Nanobody design against a BolA family protein

The target is a BolA family protein from Dictyostelia, with this sequence: MVITTQILESRLKETFKDEKDKITIEDLSGGCGAKFQIIIGSDQFTGLGLLERHRLVNNLISDFMNDIHAVQLKTWTLSQYDEKIKQL

The starting binder is this nanobody, numbered sequentially along its chain: EVQLVESGGGLVQPGGSLRLSCAASGGTISNSIVGWFRQAPGKEREFVAAINTAYGPPAYADSVKGRFTISADNSKNTAYLQMNSLKPEDTAVYYCAKLSSGDSYDWGQGTLVTVSS

Predicted structure:
Amino acid sequence: MVITTQILESRLKETFKDEKDKITIEDLSGGCGAKFQIIIGSDQFTGLGLLERHRLVNNLISDFMNDIHAVQLKTWTLSQYDEKIKQL
Amino acid sequence: EVQLVESGGGLVQPGGSLRLSCAASGGTISNSIVGWFRQAPGKEREFVAAINTAYGPPAYADSVKGRFTISADNSKNTAYLQMNSLKPEDTAVYYCAKLSSGDSYDWGQGTLVTVSS
């Protein structure tokens, strides 16, 4: 089964429902569904260390990981998201 | 690696308008963060605008809010910057950029915008 960015986005939106939340998912494998970058901006990450943030996201998508070779995660609070896109 | 080519720069009088284009090849801008930055002579590159091509709303630097509009057409693999009410201080080389997997932008070559009376 080929995992798409739309499938991953729909799953993540079940948890990241705030209108302010930002979800960006790019297929890094040229559309083959093998490698993704997932960027999430949400204040649900406030007070969580990086490992805890990654565990949260990985748990949400764990049932897709048999079909995906790699996922790169960026898990930012909303203020970190705003800072990162502007510092570029 | 995506390649970004900006176009649409030129000489314009204060109060005028220009539309910049950023055509992408070798990769897609859909489901990406794409931005415009600018660099005036002797100054550091500064943020102008960014958009998540899967979502709105865009983000803008305070100096351009209400005057500039960033957009993207995923079917044409192209991002745009509509610049209205241009001022001499908008004179700069404008760069299109796409956020890469390594926490850095992939950059275009730039297009020169000169606003002069």
């Amino acid at each position: 089964m080929v995992i798409t960015t739309q499938i991953l986005e729909s799953r993540l939106k079940e948890t990241f429902k705030d209108e302010k939340d930002k979800i960006t998912i790019e297929d890094l494998s040229g559309g083959c569904g093998a490698k993704f970058q997932i960027i999430i901006g949400s204040d649900q990450f406030t007070g969580l260390g990086l490992l805890e943030r990654h565990r949260l996201v990985n748990n949400l998508i764990s049932d897709f990981m048999n079909d995906i070779h790699a996922v790169q995660l960026k898990t930012w609070t909303l203020s970190q998201y705003d800072e990162k896109i502007k510092q570029l | 690696e995506v390649q970004l080519v900006e176009s649409g720069g030129g000489l314009v009088q204060p109060g005028g308008s220009l539309r910049l284009s950023c055509a992408a090849s070798g990769g897609t801008i859909s489901n990406s963060i794409v931005g415009w930055f600018r660099q005036a002579p002797g100054k550091e590159r500064e943020f102008v605008a960014a958009i998540n091509t899967a979502y709105g709303p865009p983000a803008y630097a305070d100096s351009v809010k209400g005057r500039f509009t960033i957009s993207a057409d995923n079917s044409k693999n192209t991002a745009y910057l509509q610049m209205n009410s241009l001022k001499p201080e908008d004179t700069a080389v404008y760069y299109c950029a796409k956020l890469s997997s390594g926490d850095s932008y992939d950059w275009g070559q730039g297009t020169l915008v000169t606003v002069s009376s």

All structures and binding effects described here are computed predictions, and none has been measured.

1. What happens when the starting binder receives Y55D in CDR2 and D103E in CDR3? Result: Predicted binding is essentially unchanged, so neither is kept. Binder Tyr55 hydrogen-bonds to target Glu9 and Lys13 and rests against Lys13 and Ile23, whereas aspartate only grazes Lys13. The longer Glu103 still touches target Lys74, but its salt bridge moves from there to Lys84. Binder Asn52 also settles against target Thr24, so gains may offset losses.

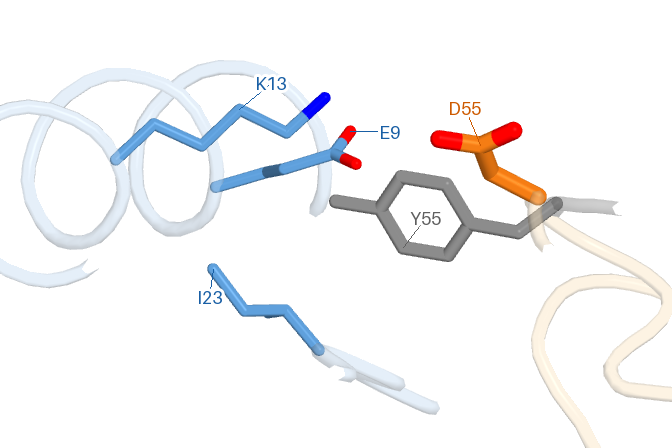
Y55D is shown with target Glu9, Lys13 and Ile23, with the old side chain gray, the new one orange and target residues blue. Here and below, any dashes link polar atoms that lie close in one sampled model; the discussion ignores those that don't recur across predictions.

2. How does the starting binder respond to L99P in CDR3? Result: The variant ranks lower and is dropped. Leu99 only brushes target Ile39, and with proline the complex cannot be modelled reliably. Proline restricts the backbone, so in this setting it may disturb the loop's shape.

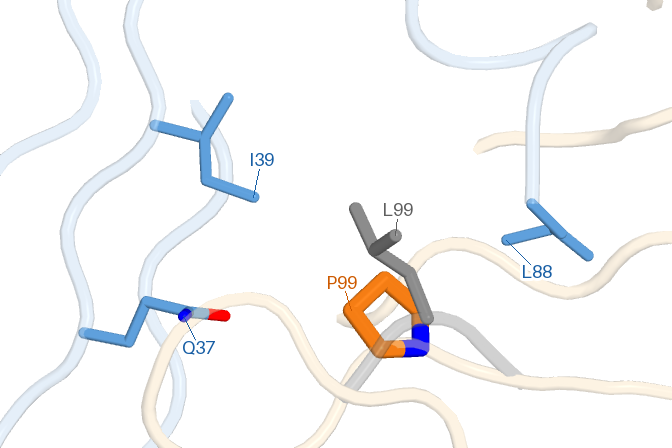
L99P is shown with target Gln37, Ile39 and Leu88.

3. What about S32T, N52D and D103N, one in each CDR? Result: Together they are predicted to weaken binding and are discarded. Before the change, binder Ser32 skims target Thr24 and Glu26, Asn52 hydrogen-bonds to Thr24, and Asp103 forms a salt bridge with Lys74. The variant has no dependable placement, and this comparison cannot separate its substitutions.

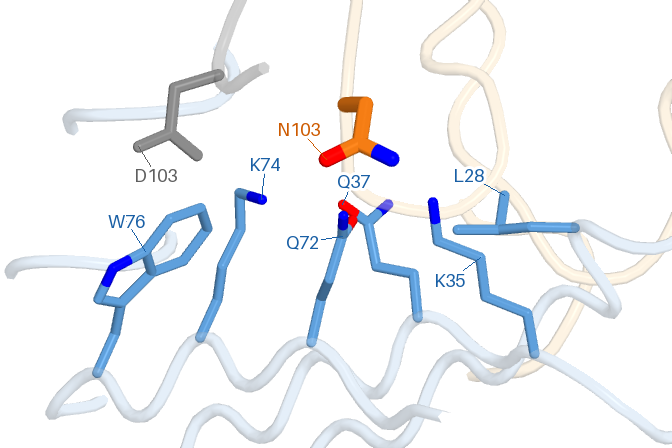
D103N is shown with target Gln37, Gln72 and Lys74, with the variant laid onto the earlier design's pose.

4. What does N52D do alone? Result: It is predicted to impair binding and is not kept. The binding geometry again becomes uncertain, so this substitution could account for the previous result. Asparagine can donate a hydrogen bond to target Thr24, while aspartate normally only accepts one. Losing that donor, or adding negative charge beside this strand, may be the cost.

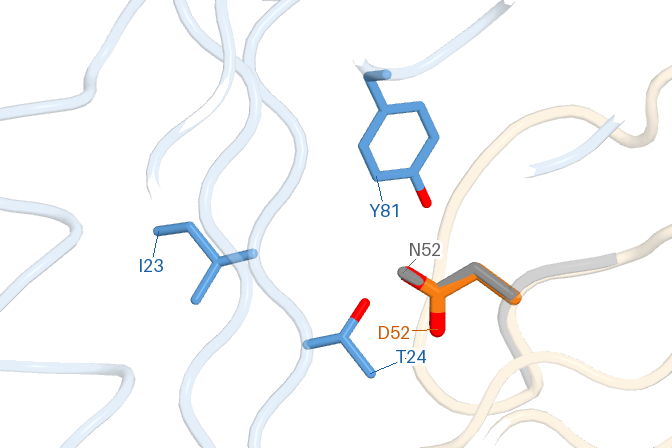
N52D is shown with target Ile23, Thr24 and Tyr81, with the variant laid onto the earlier design's pose.

5. How do K98R, S100T and S101V fare together in CDR3? Result: This variant ranks lower, leaving the starting design in place. Binder Lys98 originally forms a salt bridge with target Glu26, Ser100 lies at the fringe of Gln37 and Lys74, and the Ser101 backbone hydrogen-bonds to Lys74. No trustworthy arrangement emerges afterward. Arginine preserves the charge, so its different shape or the two branched side chains may be responsible.

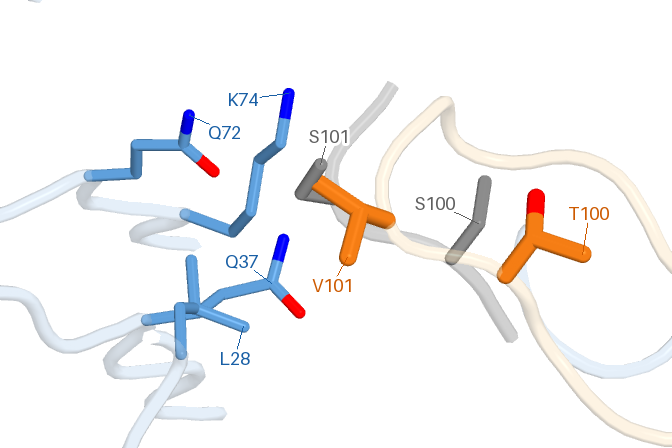
S101V and S100T are shown with target Leu28, Gln37, Gln72 and Lys74.

6. What follows from S101L by itself? Result: Predicted binding holds about level, and serine stays. Leucine keeps the backbone hydrogen bond to target Lys74, adds one to Gln72, and lies against Leu28, Gln37 and Gln72. There is evidently room for a larger side chain, but the contacts do not explain why it brings no gain.

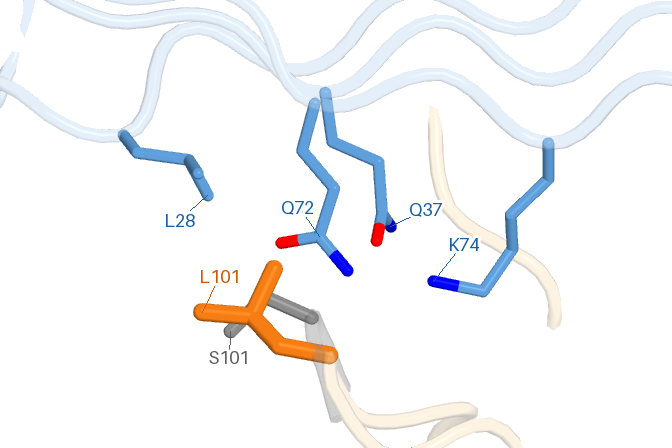
S101L is shown with target Leu28, Gln37, Gln72 and Lys74.

7. What is the effect of A54K in CDR2 with Y105T in CDR3? Result: The pair is predicted to strengthen binding, and this variant becomes the best design so far. Where alanine made no lasting contact, binder Lys54 forms a salt bridge with target Glu9 and a hydrogen bond to the Ile23 backbone. Binder Tyr55 leaves Glu9 and Lys13, now meeting Lys22 and bonding to that same backbone. Thr105 gives up the tyrosine's hydrogen bond to the target Ile85 backbone and touches Leu88, as binder Ile33 now does too. The new charge pair is a plausible contributor, though neither substitution is tested alone.

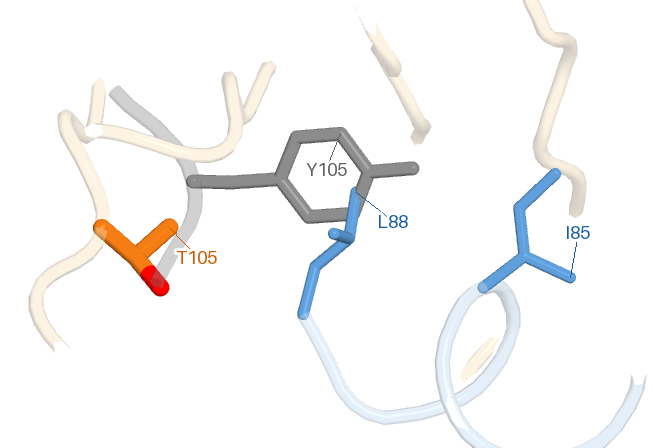
Y105T is shown with target Ile85 and Leu88.

8. With Lys54 and Thr105 in place, what do Y55S and L99Y do? Result: The ranking hardly moves, and neither is adopted. Binder Ser55 loses the tyrosine's contacts with target Lys22 and Ile23, and Lys54 loses its backbone hydrogen bond. Leu99 had touched target Lys74 and Leu88, while the larger Tyr99 spreads across Gln37, Ile39, Trp76, Lys84 and Leu88. Broader CDR3 contact may compensate for the CDR2 losses.

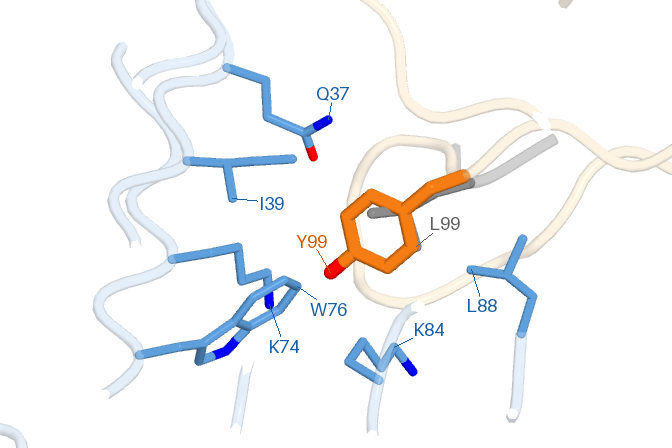
L99Y is shown with target Gln37, Ile39, Lys74, Trp76, Lys84 and Leu88.

9. How does Y55W combine with S100D? Result: Binding is predicted to weaken, so both are set aside. Binder Trp55 only skims target Glu9, Ile23 and Thr24, lacking the tyrosine's close fit, and neither it nor Lys54 bonds to the Ile23 backbone. Asp100 stays as peripheral to target Gln37 and Lys74 as serine was. Binder Phe37 reaches target Lys86 and Thr105 bonds to the Leu88 backbone, apparently without making up the difference.

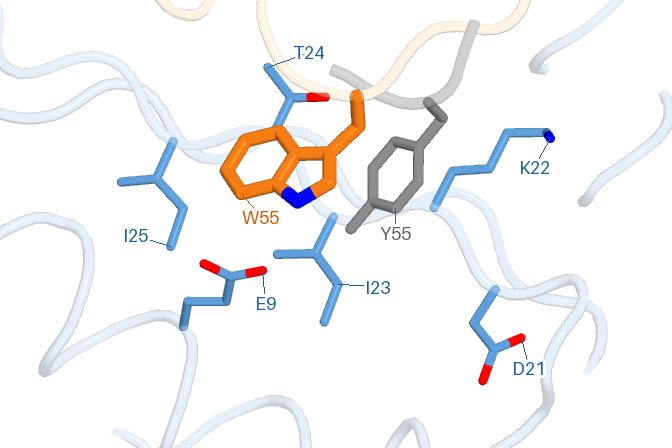
Y55W is shown with target Glu9, Lys22, Ile23 and Thr24.

10. What happens with three tryptophans, A50W in CDR2 plus S100W and T105W in CDR3? Result: The variant ranks far lower and is abandoned. Binder Ala50 had fitted against target Ile85 and Thr105 against Leu88, with Ser100 at the margin. No reliable complex is predicted afterward. Large rings may crowd sites that held small side chains, though no single one can be blamed.

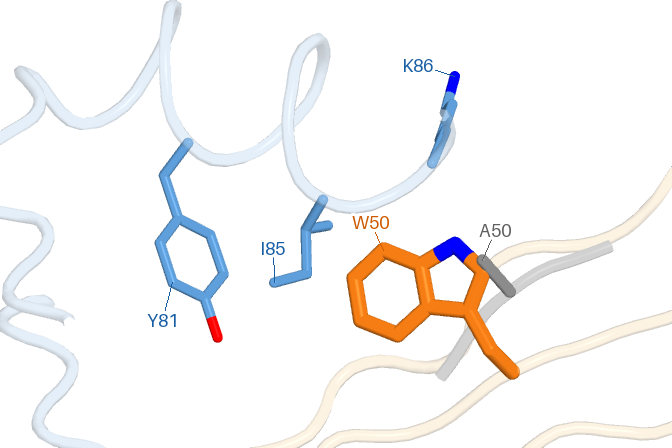
A50W is shown with target Tyr81, Ile85 and Lys86.

11. What do I33L and V34Y do in CDR1? Result: They are predicted to impair binding and are not retained. Binder Ile33 had nestled against target Tyr81, Ile85 and Leu88, while Val34 scarcely reached Leu88. The variant's position on the target is uncertain. Leucine's different branching may fit less well, or tyrosine may disrupt a position that usually faces into the nanobody.

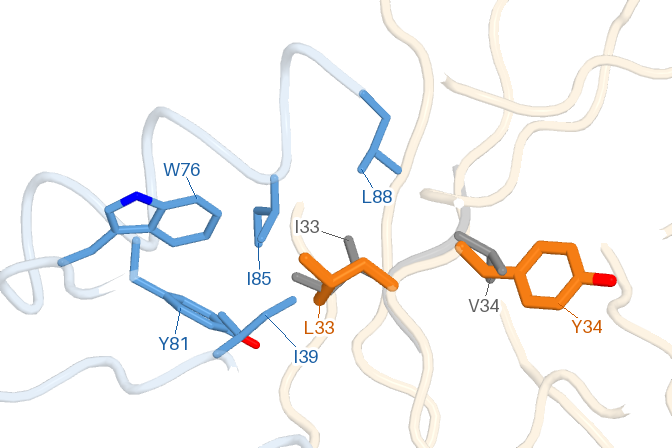
I33L and V34Y are shown with target Ile39, Trp76, Tyr81, Ile85 and Leu88.

12. How does G35R, at the end of CDR1, fare with L99P and D103N? Result: The combination is predicted to improve binding greatly and becomes the best design so far. Glycine hardly reached target Leu88, but binder Arg35 lies against it and hydrogen-bonds to the backbones of Ile85 and Gln87. Arginine's long side chain and hydrogen-bond donors suit the exposed carbonyls at a helix end.

Binder Pro99 exchanges target Lys74 and Leu88 for Gln37. Asn103 touches target Gln72 and makes a backbone hydrogen bond with it, where aspartate had only brushed Lys74. Binder Ile33 shifts from target Tyr81 and Leu88 to Ile39 and Trp76, and Ser32 gains a hydrogen bond to Glu26. Since L99P alone ranked lower in the starting design, its effect seems to depend on its surroundings, and the credit here belongs to the combination.

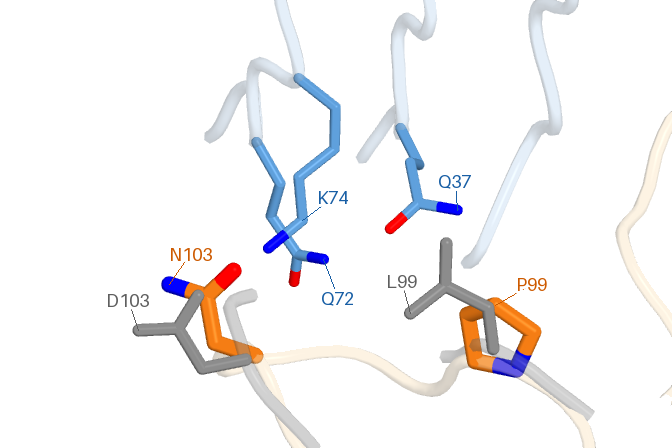
L99P and D103N are shown with target Gln37, Gln72 and Lys74, with the old binder laid onto the new pose.

13. On this new background, what comes of I33V and Y55P? Result: Predicted binding weakens sharply, and both are rejected. Binder Ile33 had contacted target Ile39, Trp76 and Ile85, and Tyr55 had met Lys22 and Ile23. The variant cannot be placed with confidence. Valine may underfill the hydrophobic patch, while proline removes the aromatic ring and may bend CDR2.

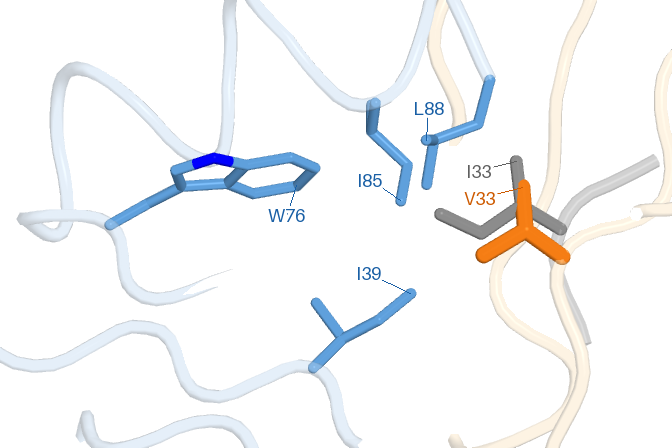
I33V is shown with target Ile39, Trp76, Ile85 and Leu88.

14. What does S32T do alone in CDR1? Result: It ranks higher and is carried into the best design so far. Binder Thr32 hydrogen-bonds to target Glu26 just as serine did, so the contacts do not explain the gain. The added methyl group may help hold the hydroxyl in position. Its earlier appearance in a lower-ranked variant came alongside N52D, which was unfavorable by itself.

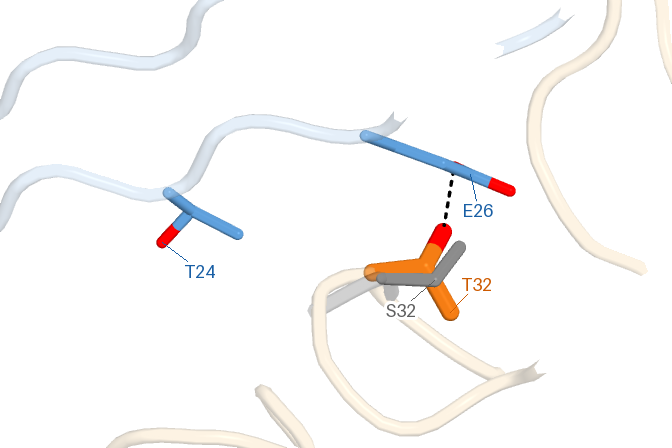
S32T is shown with target Thr24 and Glu26.

15. How does T28Y in CDR1 affect the design? Result: Predicted binding stays much the same, so threonine remains. Either side chain makes only glancing contact with target Glu26, suggesting that this position lies outside the main interface. Binder Arg35 gains contact with target Gln87, without evident benefit.

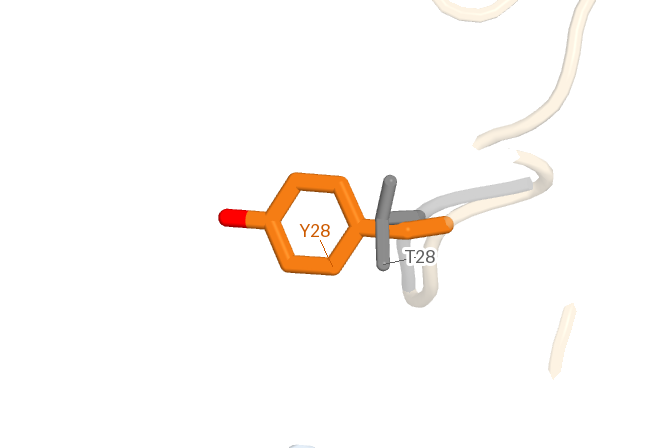
T28Y is shown, with no target residue close enough to be drawn.

16. What about N31T in CDR1 with K54H in CDR2? Result: The pair ranks far lower and is dropped. Binder Asn31 had only skirted target Thr24, Ile25 and Glu26, while Lys54 bonded to Glu9 and the Ile23 backbone. The new complex is too uncertain to inspect. Histidine is shorter and mostly uncharged, so it probably replaces that salt bridge poorly, though N31T may also contribute.

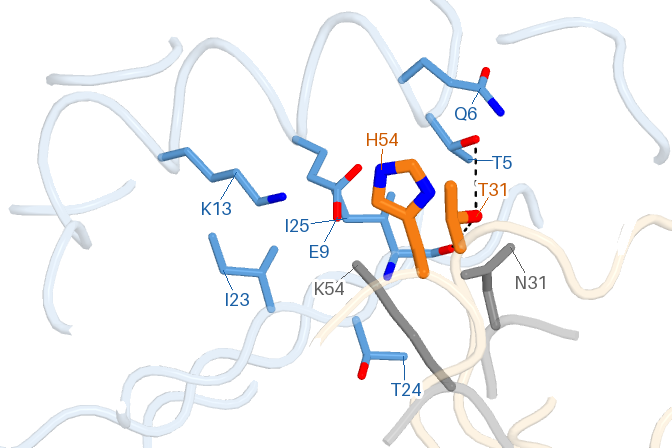
N31T and K54H are shown with target Glu9, Ile23, Thr24 and Ile25.

17. What follows from T32D, R35Y and P99L together? Result: They are predicted to impair binding severely, and none is kept. No convincing arrangement remains. Aspartate would put negative charge where binder Thr32 bonded to target Glu26, and tyrosine is unlikely to reproduce the bonds from binder Arg35 to the Ile85 and Gln87 backbones. Leucine also replaces the proline that met target Gln37. Their separate costs are unknown.

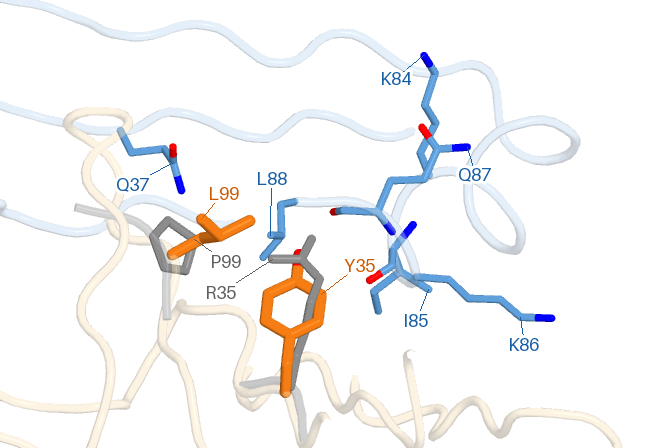
R35Y and P99L are shown with target Gln37, Ile85, Gln87 and Leu88, with the variant laid onto the earlier design's pose.

18. How do Y55L, S101Y and N103S perform? Result: A large loss in binding is predicted, so the best design so far stands. Binder Leu55 keeps target Lys22 but loses Ile23, and Ser103 lets go of Gln72. Tyr101 extends the serine's contact with target Leu28 to Lys35, Ala70 and Gln72. Binder Ile33 slips from target Ile39 and Trp76 toward Tyr81, and Arg35 loses its bond to Ile85. The added contacts, including framework ones with target Gln87 and Leu88, appear not to compensate.

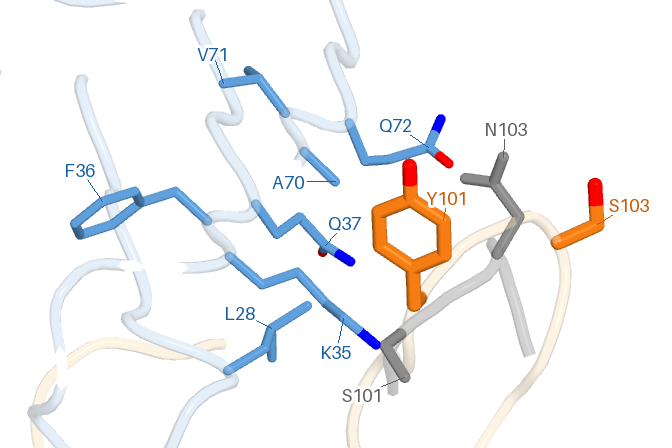
S101Y and N103S are shown with target Leu28, Lys35, Ala70 and Gln72.

19. What do T28V and I33R do in CDR1? Result: The variant ranks far lower and is discarded. Its placement is unreliable. Binder Thr28 was peripheral and tolerated tyrosine, so suspicion falls on Arg33, which would push a charge into the hydrophobic patch of target Ile39, Trp76 and Ile85.

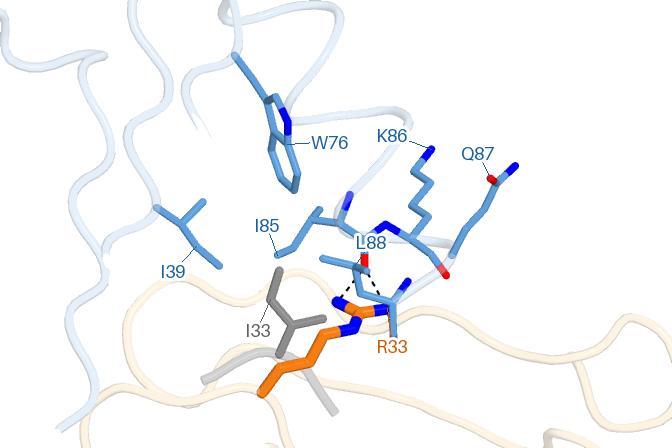
I33R is shown with target Ile39, Trp76, Ile85 and Leu88.

The best design overall is variant 14, which carries S32T, G35R, A54K, L99P, D103N and Y105T. It ranks far higher than the start, and its interface is predicted with confidence.

Its sequence is: EVQLVESGGGLVQPGGSLRLSCAASGGTISNTIVRWFRQAPGKEREFVAAINTKYGPPAYADSVKGRFTISADNSKNTAYLQMNSLKPEDTAVYYCAKPSSGNSTDWGQGTLVTVSS

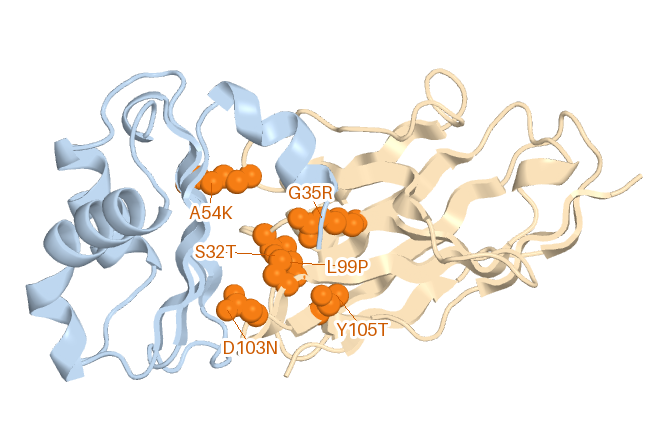
The whole final complex is shown with the target pale blue, the binder pale orange and the side chains that differ from the start as orange spheres.

The predictions favor a binder that covers the target's strands and holds the end of its last helix. Isoleucine at binder position 33 fits target Ile39, Trp76 and Ile85, and arginine at 35 bonds to the Ile85 and Gln87 backbones. Around them, small binder Ala50 meets target Ile85, framework Phe37 and Trp107 cover Leu88, and Phe47 and Ala59 rest against Lys86.

On the polar side, the predictions favor donors and positive charge. Binder Thr32 and Lys98 engage target Glu26, Asn52 bonds to Thr24 and Tyr81, and Lys54 pairs with Glu9, while Tyr55 lies against Lys22 and Ile23. In CDR3, binder Pro99 meets target Gln37, and positions 100, 102 and 103 make backbone hydrogen bonds with Gln72. Proline at 99 and asparagine at 103 are supported only in combination with Arg35.

The clearest substitution to avoid is aspartate at binder position 52. Variants that replace Ile33, Arg35 or Lys54, or introduce tryptophans at 50, 100 and 105, also rank lower, although each involves several substitutions. Extra bulk at 28 or 101 brings no predicted gain by itself.